Refining a nanobody against an IclR-ED domain-containing protein

The target is an IclR-ED domain-containing protein from Actinomycetes. The site considered here spans a helical surface and a neighbouring pair of strands joined by a loop.

Target sequence: MRIEEGDKDGSGQDKRSAGVRSMNSVLSTLRVFEEVALRQPIGVSELSRVTHIPKSSVQRCLVTLQQAGWLRVVDPEHARWGVTMKALALGLRGAGEQDLREVAGPVIKRLAAETDETVHLGLRDGEDYVVVAREDSTHVVRVFLDIGTRLPLQATSAGVAIMAHLEAAEVDQLLRRELQEFAEFPMPDADELRQEIARTAERGYALNISSSWYRPHVSSIAAVVTNSAEQPIAALTLSMPEIRYDSAREKNLAQSVIAAADEISRLISSS

Starting nanobody: QVQLQESGGGLVQPGGSLRLSCAASGTDDSLTLMGWYRQAPGKERELVASILGIDSTYYAESVEGRFTISRDNVKNTLYLQMNSLKPEDTAMYYCRDFIYDSWGQGTQVTVSS

Modelled complex:
């Protein structure tokens, strides 16, 4: 994705661009790593099928990643692999100066207990929102996203909460992103989304009541989490099935989400 | 393709020991995903021990503590050291390469009182 692949022309132009010439074995190894993370526990045969990499090459990738500490055998009886905690630990260091998940844990547990709806905490990562923590509702019928789920900012109430704290030029750039591959989730056009971002900035929280952006029949309320520089680095979301959403409760739910998000923001700033 | 040839089976008394060998040929790769299976008459073939990657191993509960799997990458040979053998260990023992899904011909182990 970074720099042009397969360009082997030896001209000076290609050397400047291909000063980032890729190494196929490294790309294959990273693909195997990602597939293990997504599908674990998983074995060599299934990895070979999903990656289209020969089994012997997949095994070499797995052994390399094991030696580097990224993978381990998690199901020895069936020879299946999984990720170690190394990826999570490194990712949390890169997300900020503070372990956000550890700081937020008690706060999101309390919010979930108070509302009995699913709470998600996610980070901004470029143009995407990535779920990093979750506390489930006790209801049998509940909504949730798996930890590690990546969604476009403009497709979620969490992303709208984040965008409401960005400069207009940055929002304009984000809204130019095409989401044709996101066909299951029809998106408002850019003007509608900008209006929702403005409403969110005014009231202090984002709403998704129609559920057309993310998943049908899901309602959500989101509030931004900011760092010590007041940059929007994360968002806290309360999510529920549409049938449990009651507009008479909106202000109370929003106040709870905002208070929890503010508490998390204060905790990561004081450390 | 990989070809596997087991050896080292035989007749032994209860409490005795045997060392099985599985010579591998036809591949440049290391023996990083291989195992020993056994099949008693009238029973299904069962996994006994395996090597998984660099040095991860698996042992069936029935043989743990008594059997040791190992390999010699110079000789391209997989081993199964079987100690404290019991009559219920009597079976045809097979070497398998999980990458190429190849099996050896088997070597008979008989533990008789």

Residues are numbered sequentially along each chain, without an antibody scheme. All structures and binding effects come from a computer model's assessment of the interface, and none is measured.

At the start, the nanobody's CDR1 lies against target Val44, Gln59, Arg60 and Val63. CDR2 stretches from target Val63 and Gln66 to Val73 and the loop at Pro76, while CDR3 meets target Lys55, Ser56 and Gln59. Each round makes substitutions in the incumbent, the best nanobody so far, and is judged against it.

Round 1 makes Ser50→Thr in CDR2, where the serine grazes target Pro76. The variant comes out ahead in the prediction and becomes the incumbent. Threonine also only grazes Pro76, so any benefit is probably indirect: binder Ser30 gains a backbone hydrogen bond to target Gln59, Phe98 settles against target Ala79, and Asp101 hydrogen-bonds to target Ser45.

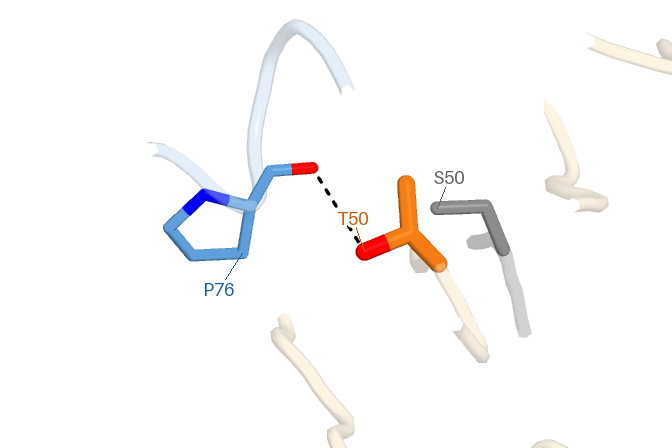
Ser50→Thr is shown beside target Pro76, with the old side chain gray, the new one orange and the target blue. Dashes in these pictures mark polar contacts in a single prediction; the text counts only contacts that most of the models share.

Round 2 tries Ser30→Tyr/Gly53→Tyr/Ser56→Arg/Phe98→Met. Ser30 bonds to target Gln59, binder Gly53 and Ser56 both skim target Gln66, and Phe98 rests on target His78 and Ala79. Predicted affinity falls sharply, and the model cannot place the variant reliably. Three small residues become bulky, so crowding is plausible, though no single substitution can be blamed.

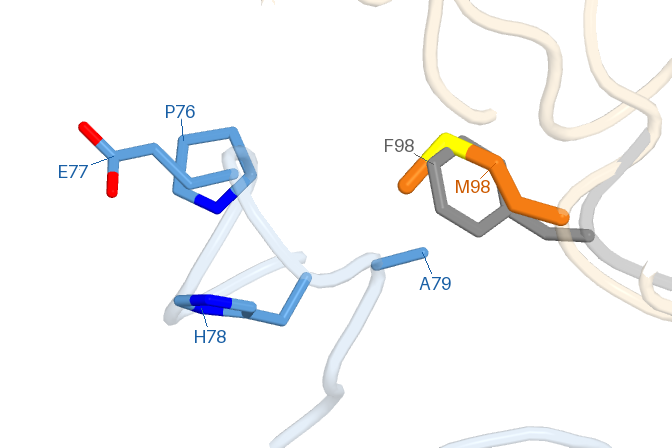
Phe98→Met is overlaid on the earlier pose, near target Pro76, Glu77, His78 and Ala79.

Round 3 brings Asp29→Trp/Ser30→Thr/Thr32→Ser/Tyr100→Asn. Asp29 brushes target Ser56, Ser30 and Thr32 hydrogen-bond to target Gln59, and Tyr100 leans on target Lys55. This design is far inferior by the score and has no dependable bound structure. Disturbed contacts around Gln59 and the loss of the ring beside Lys55 are both possible causes.

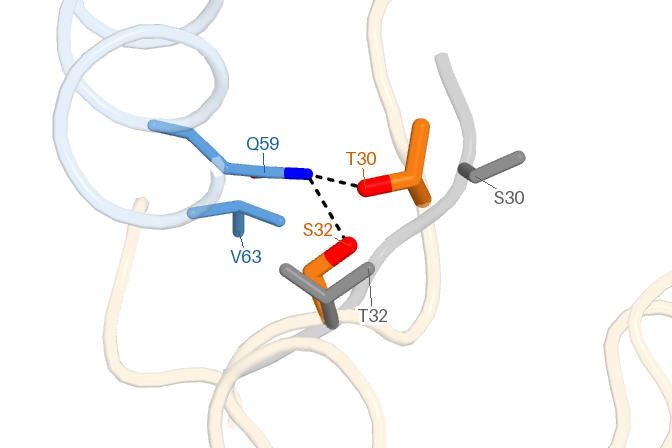
Thr32→Ser and Ser30→Thr appear with target Gln59 and Val63.

Round 4 tests Leu52→Met alone, at a CDR2 leucine lying against target Val73 and Ala79. The variant comes out far behind in the prediction, with no trustworthy placement. Both side chains are hydrophobic, which suggests that shape matters here and that the longer, more flexible methionine suits this patch poorly.

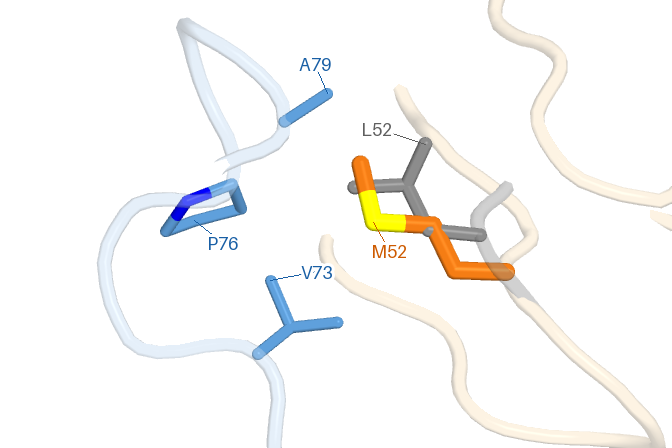
Leu52→Met is shown with target Val73, Pro76 and Ala79.

Round 5 combines Leu33→Phe/Met34→Leu/Leu52→Ile. Leu33 contacts target Gln59 and Trp81, Met34 has no lasting contact, and Leu52 covers target Val73 and Ala79. Predicted affinity rises, and all three are carried forward. Phe33 adds target Val44 and Leu62 to its neighbours, while Ile52 adds target Pro76 and Trp81. Fuller coverage of this nonpolar surface may outweigh losses elsewhere, including binder Ser30's bond to target Gln59, but the credit cannot be divided.

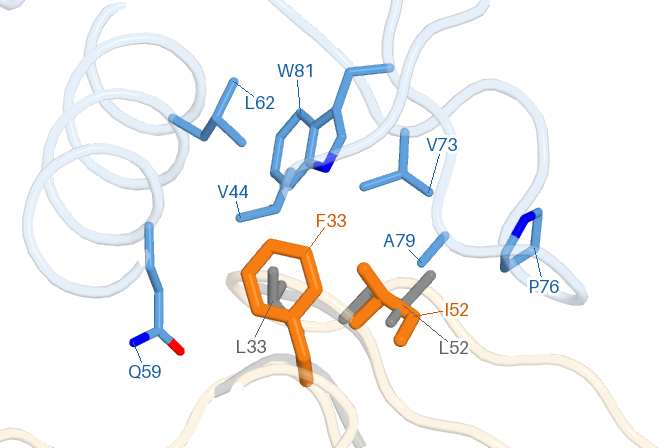
Leu52→Ile and Leu33→Phe sit among target Val44, Gln59, Leu62, Val73, Pro76, Ala79 and Trp81.

Round 6 makes Thr57→Asp/Tyr100→Arg at the rim, where Thr57 lightly touches target Pro76 and Tyr100 now just reaches target Ser56. The pair lands far behind in the prediction. No reliable complex emerges, and such faint original contacts do not explain the drop. The new charges might be repelled by target Glu77 and Lys55, respectively.

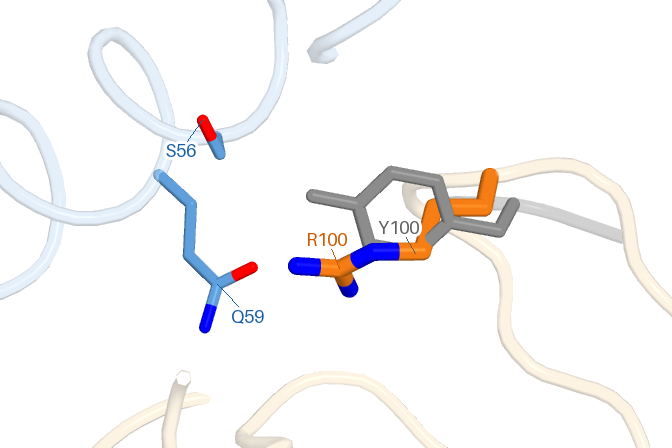
Tyr100→Arg is drawn near target Ser56 and Gln59.

Round 7 introduces Leu31→Tyr/Gly53→Thr/Ser56→Thr/Ile99→Leu. Leu31 grazes target Gln59, and Gly53 skims target Val63, Gln66 and Trp81. Binder Ser56 rests on target Val73, and Ile99 on target Val44, Lys55 and Gln59. The result is superior by the score and takes over as incumbent.

Tyr31 now lies against target Arg60 and Val63, and Thr53 presses on the residues that glycine only skimmed. Thr53 and Thr56 both hydrogen-bond to target Gln66, while Leu99 contacts target Lys55, Ser56 and Gln59. Backbone bonds appear from binder Ile52 to target Gln59 and from Phe98 to target Lys55, although Thr32 loses a hydrogen bond. Threonine offers a hydroxyl for bonding and a methyl for packing, which plausibly suits this mixed surface, but the gain belongs to the whole set.

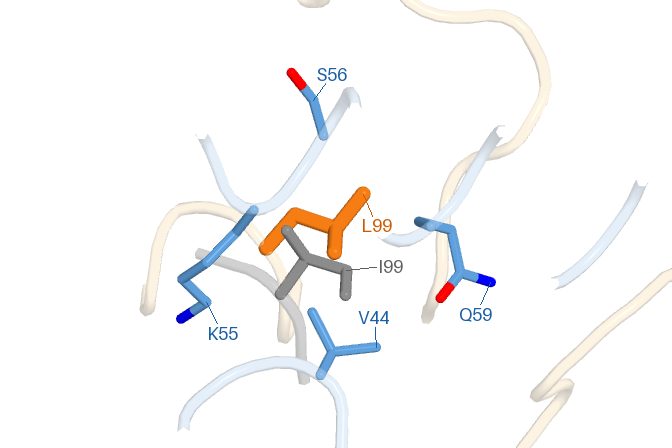
Ile99→Leu is shown among target Val44, Lys55, Ser56 and Gln59.

Round 8 tries Thr53→Arg, replacing the threonine that nestles against target Val63 and Trp81 and bonds to target Gln66. Predicted affinity falls steeply, leaving no credible docking. Since this position accommodates glycine and threonine, a long, charged side chain probably lacks room.

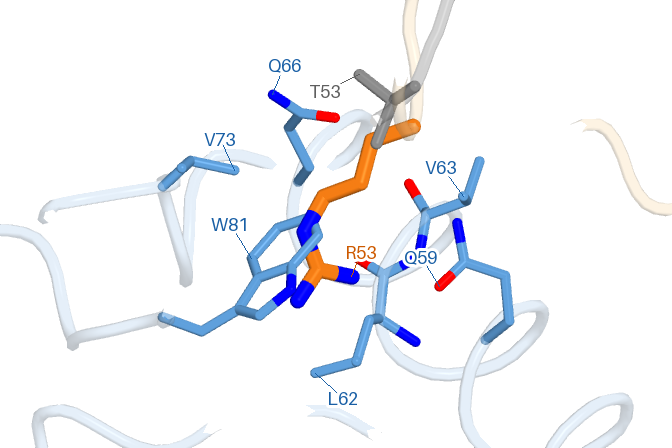
Thr53→Arg is overlaid on the earlier pose, with target residues including Val63, Gln66 and Trp81.

Round 9 pairs Thr32→Ala/Asp55→Thr. By now Thr32 has no persistent contact, and Asp55 only brushes target Gln66. The variant comes out ahead in the prediction, so both substitutions stay. Thr55 hydrogen-bonds to Gln66, Ala32 grazes target Gln59, and binder Tyr31 gains a backbone bond to Gln59. The added bonds are a likely reason, with the smaller alanine perhaps letting CDR1 settle, though neither substitution is tested alone.

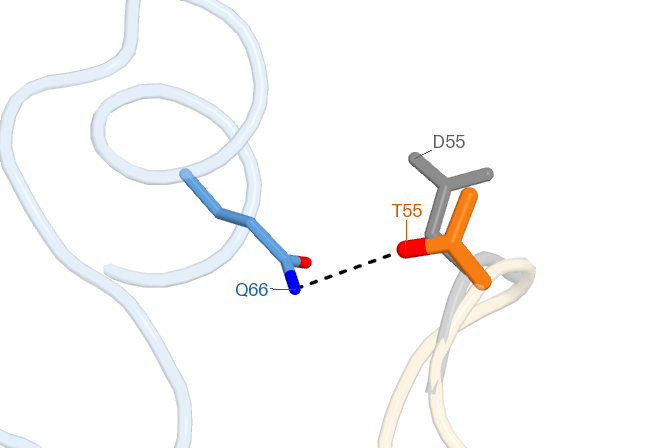
Asp55→Thr appears beside target Gln66.

Round 10 applies Ile52→Val/Thr53→Asn/Thr55→Ala/Tyr58→Glu across CDR2. Ile52 covers target Val73, Pro76 and Ala79, both threonines bond to target Gln66, and Tyr58 lies on target Pro76 and Glu77. By the score the design is far inferior, and its position on the target is uncertain. Valine offers less packing surface, alanine has no hydroxyl, and glutamate could repel Glu77, so several causes are possible.

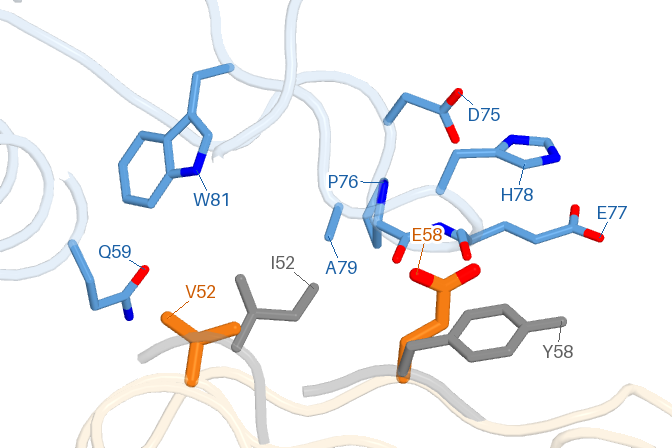
Ile52→Val and Tyr58→Glu are set on the earlier pose, with target residues including Pro76, Glu77, Ala79 and Trp81.

Round 11 makes Tyr58→His/Leu99→Ile/Tyr100→Phe/Asp101→Ile. Tyr58 rests on the target loop and Leu99 on target Val44, Lys55 and Gln59. Tyr100 skims target Ser56, and Asp101 forms a salt bridge with target Lys55. Predicted affinity falls. His58, Ile99 and Phe100 keep their predecessors' contacts, but Ile101 hardly reaches Lys55. The lost charge pair is the most visible suspect, although it is not isolated.

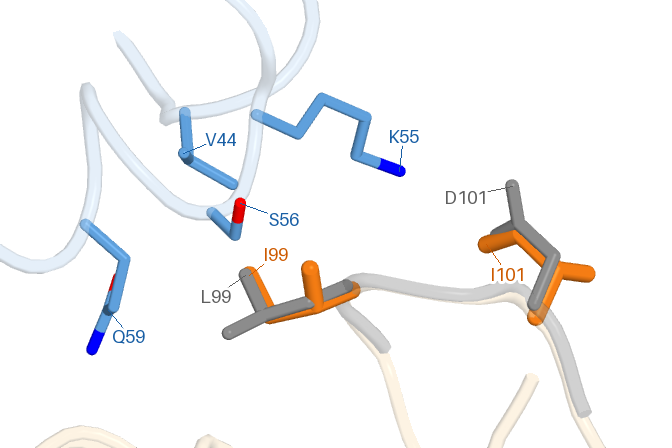
Leu99→Ile and Asp101→Ile are drawn with target Val44, Lys55, Ser56 and Gln59.

Round 12 tests Leu99→Pro, at the same CDR3 leucine against target Val44, Lys55 and Gln59. It comes out behind in the prediction. Proline touches target Lys55, Ser56 and Gln59 but leaves Val44, and binder Phe98 loses its backbone bond to Lys55. The short, rigid ring probably both reduces reach and alters the neighbouring backbone.

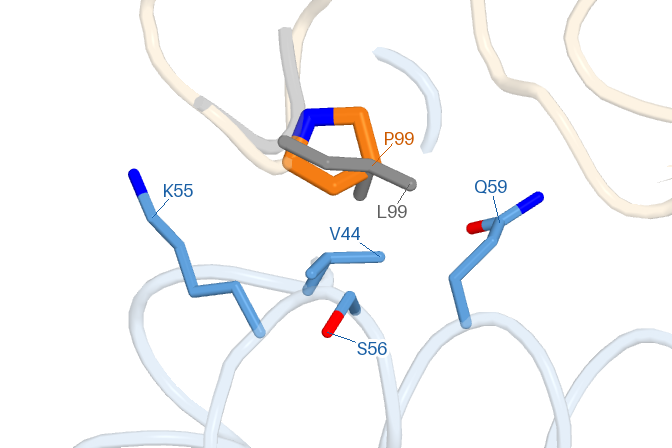
Leu99→Pro appears with target Val44, Lys55, Ser56 and Gln59.

Round 13 combines Tyr31→Phe/Ile52→Leu/Ile54→Tyr/Phe98→Met. Tyr31 lies on target Arg60 and Val63, Ile52 covers the patch around target Val73, Ile54 has no stable contact, and Phe98 bonds to target Lys55. The fall in predicted affinity is large, and no convincing complex is found. The contacts cannot identify a culprit, although Phe98→Met also belongs to the set rejected in round 2.

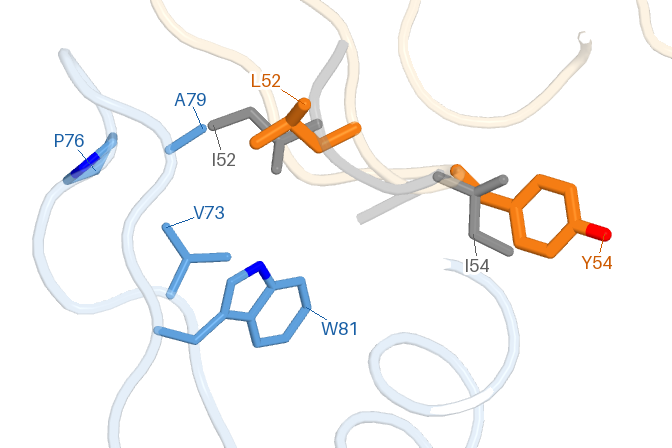
Ile52→Leu and Ile54→Tyr are overlaid on the earlier pose, near target Val73, Pro76, Ala79 and Trp81.

Round 14 brings Tyr31→Asp/Phe33→Tyr/Tyr58→Leu. Tyr31 contacts target Arg60 and Val63, Phe33 meets target Val44 and Ala79, and Tyr58 covers target Pro76 and Glu77. The variant is far inferior by the score. Asp31 forms a salt bridge with Arg60 but gives up Val63 and the backbone bond to target Gln59, and Phe98's bond to target Lys55 also disappears. Tyr33 and Leu58 keep the same neighbours. A new charge pair apparently cannot offset the lost bonds and aromatic packing.

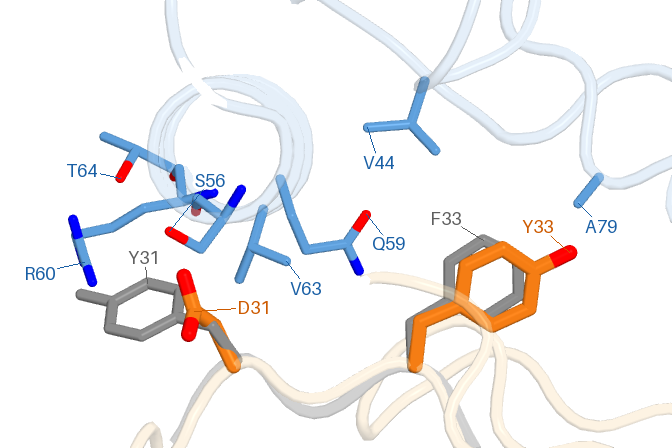
Tyr31→Asp and Phe33→Tyr are shown with target residues including Val44, Gln59, Arg60, Val63 and Ala79.

Round 15 tries Leu99→Gln, again replacing the leucine beside target Val44, Lys55 and Gln59. It finishes far behind in the prediction, with no reliable placement. Glutamine is similar in size but polar, which suggests that Val44 and the hydrocarbon stem of Lys55 prefer a nonpolar partner.

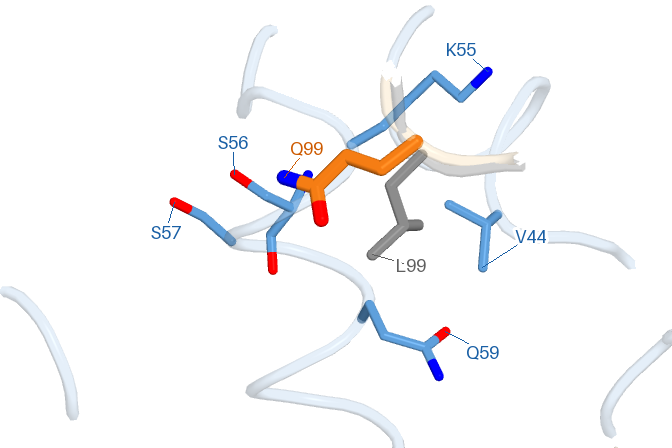
Leu99→Gln is set on the earlier pose, among target Val44, Lys55, Ser56, Ser57 and Gln59.

Round 16 pairs Thr55→Asn/Tyr58→Leu, where Thr55 bonds to target Gln66 and Tyr58 rests on target Pro76 and Glu77. Predicted affinity falls a long way, and the bound arrangement is unresolved. Tyr58→Leu is shared with round 14, hinting that the target loop favors a flat ring, though asparagine may also disturb the bond to Gln66.

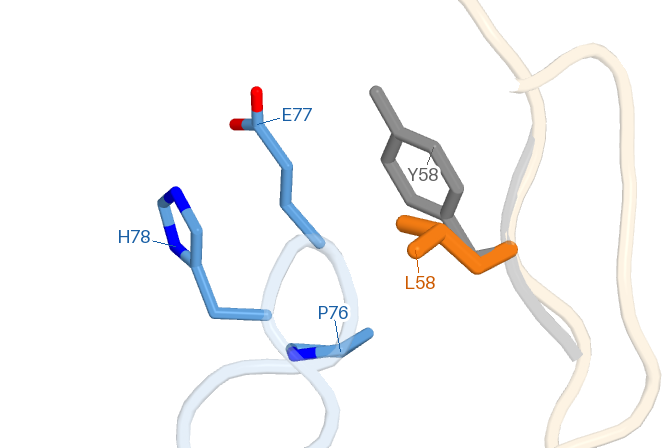
Tyr58→Leu is overlaid on the earlier pose, beside target Pro76, Glu77 and His78.

Round 17 makes Thr50→Ser/Ile54→Ser, at CDR2 positions that now have no lasting target contact. The variant comes out about level in the prediction, and the incumbent stays. Neither serine engages the target, which probably explains the tolerance. The threonine adopted in round 1 may no longer matter in this setting.

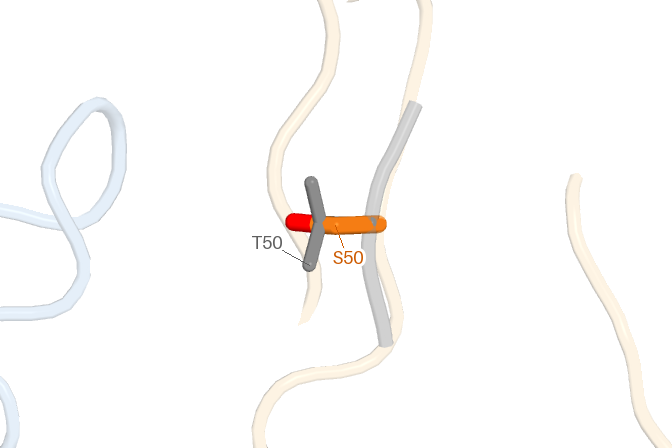
Thr50→Ser is shown with no target residue close enough to draw.

The best design overall is the one from round 9, which also carries the substitutions of rounds 1, 5 and 7. It comes out far ahead of the starting nanobody in the prediction, and the model has moderate confidence in its interface.

Final nanobody: QVQLQESGGGLVQPGGSLRLSCAASGTDDSYAFLGWYRQAPGKERELVATIITITTTYYAESVEGRFTISRDNVKNTLYLQMNSLKPEDTAMYYCRDFLYDSWGQGTQVTVSS

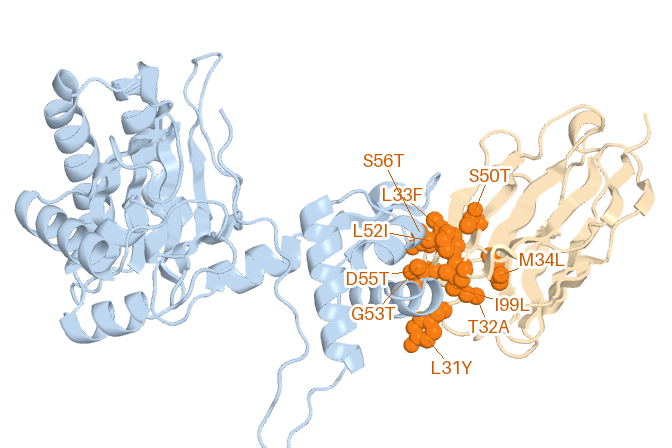
The whole final complex shows the target in pale blue and the binder in pale orange, with side chains that differ from the start as orange spheres.

Against this target, the predictions favor close-fitting nonpolar side chains supported by hydrogen bonds. In CDR1, that means aromatic rings: Tyr31 on target Arg60 and Val63, and Phe33 on target Val44 and Ala79. In CDR2, it means a branched Ile52 over target Val73, Pro76 and Ala79, compact threonines at 53, 55 and 56 bonding to target Gln66, and Tyr58 on target Pro76 and Glu77. In CDR3, it means an aliphatic Leu99 beside target Val44 and an acidic Asp101 paired with target Lys55. Backbone bonds from binder positions 31 and 52 to target Gln59, and from 98 to target Lys55, also appear worth preserving.

The clearest things to avoid, each predicted from a lone substitution, are methionine at binder position 52, arginine at 53, and proline or glutamine at 99. With less certainty, because these changes come in groups, the predictions also disfavor removing the rings at 31 and 58, losing the acid at 101, and adding charges at 57 and 100.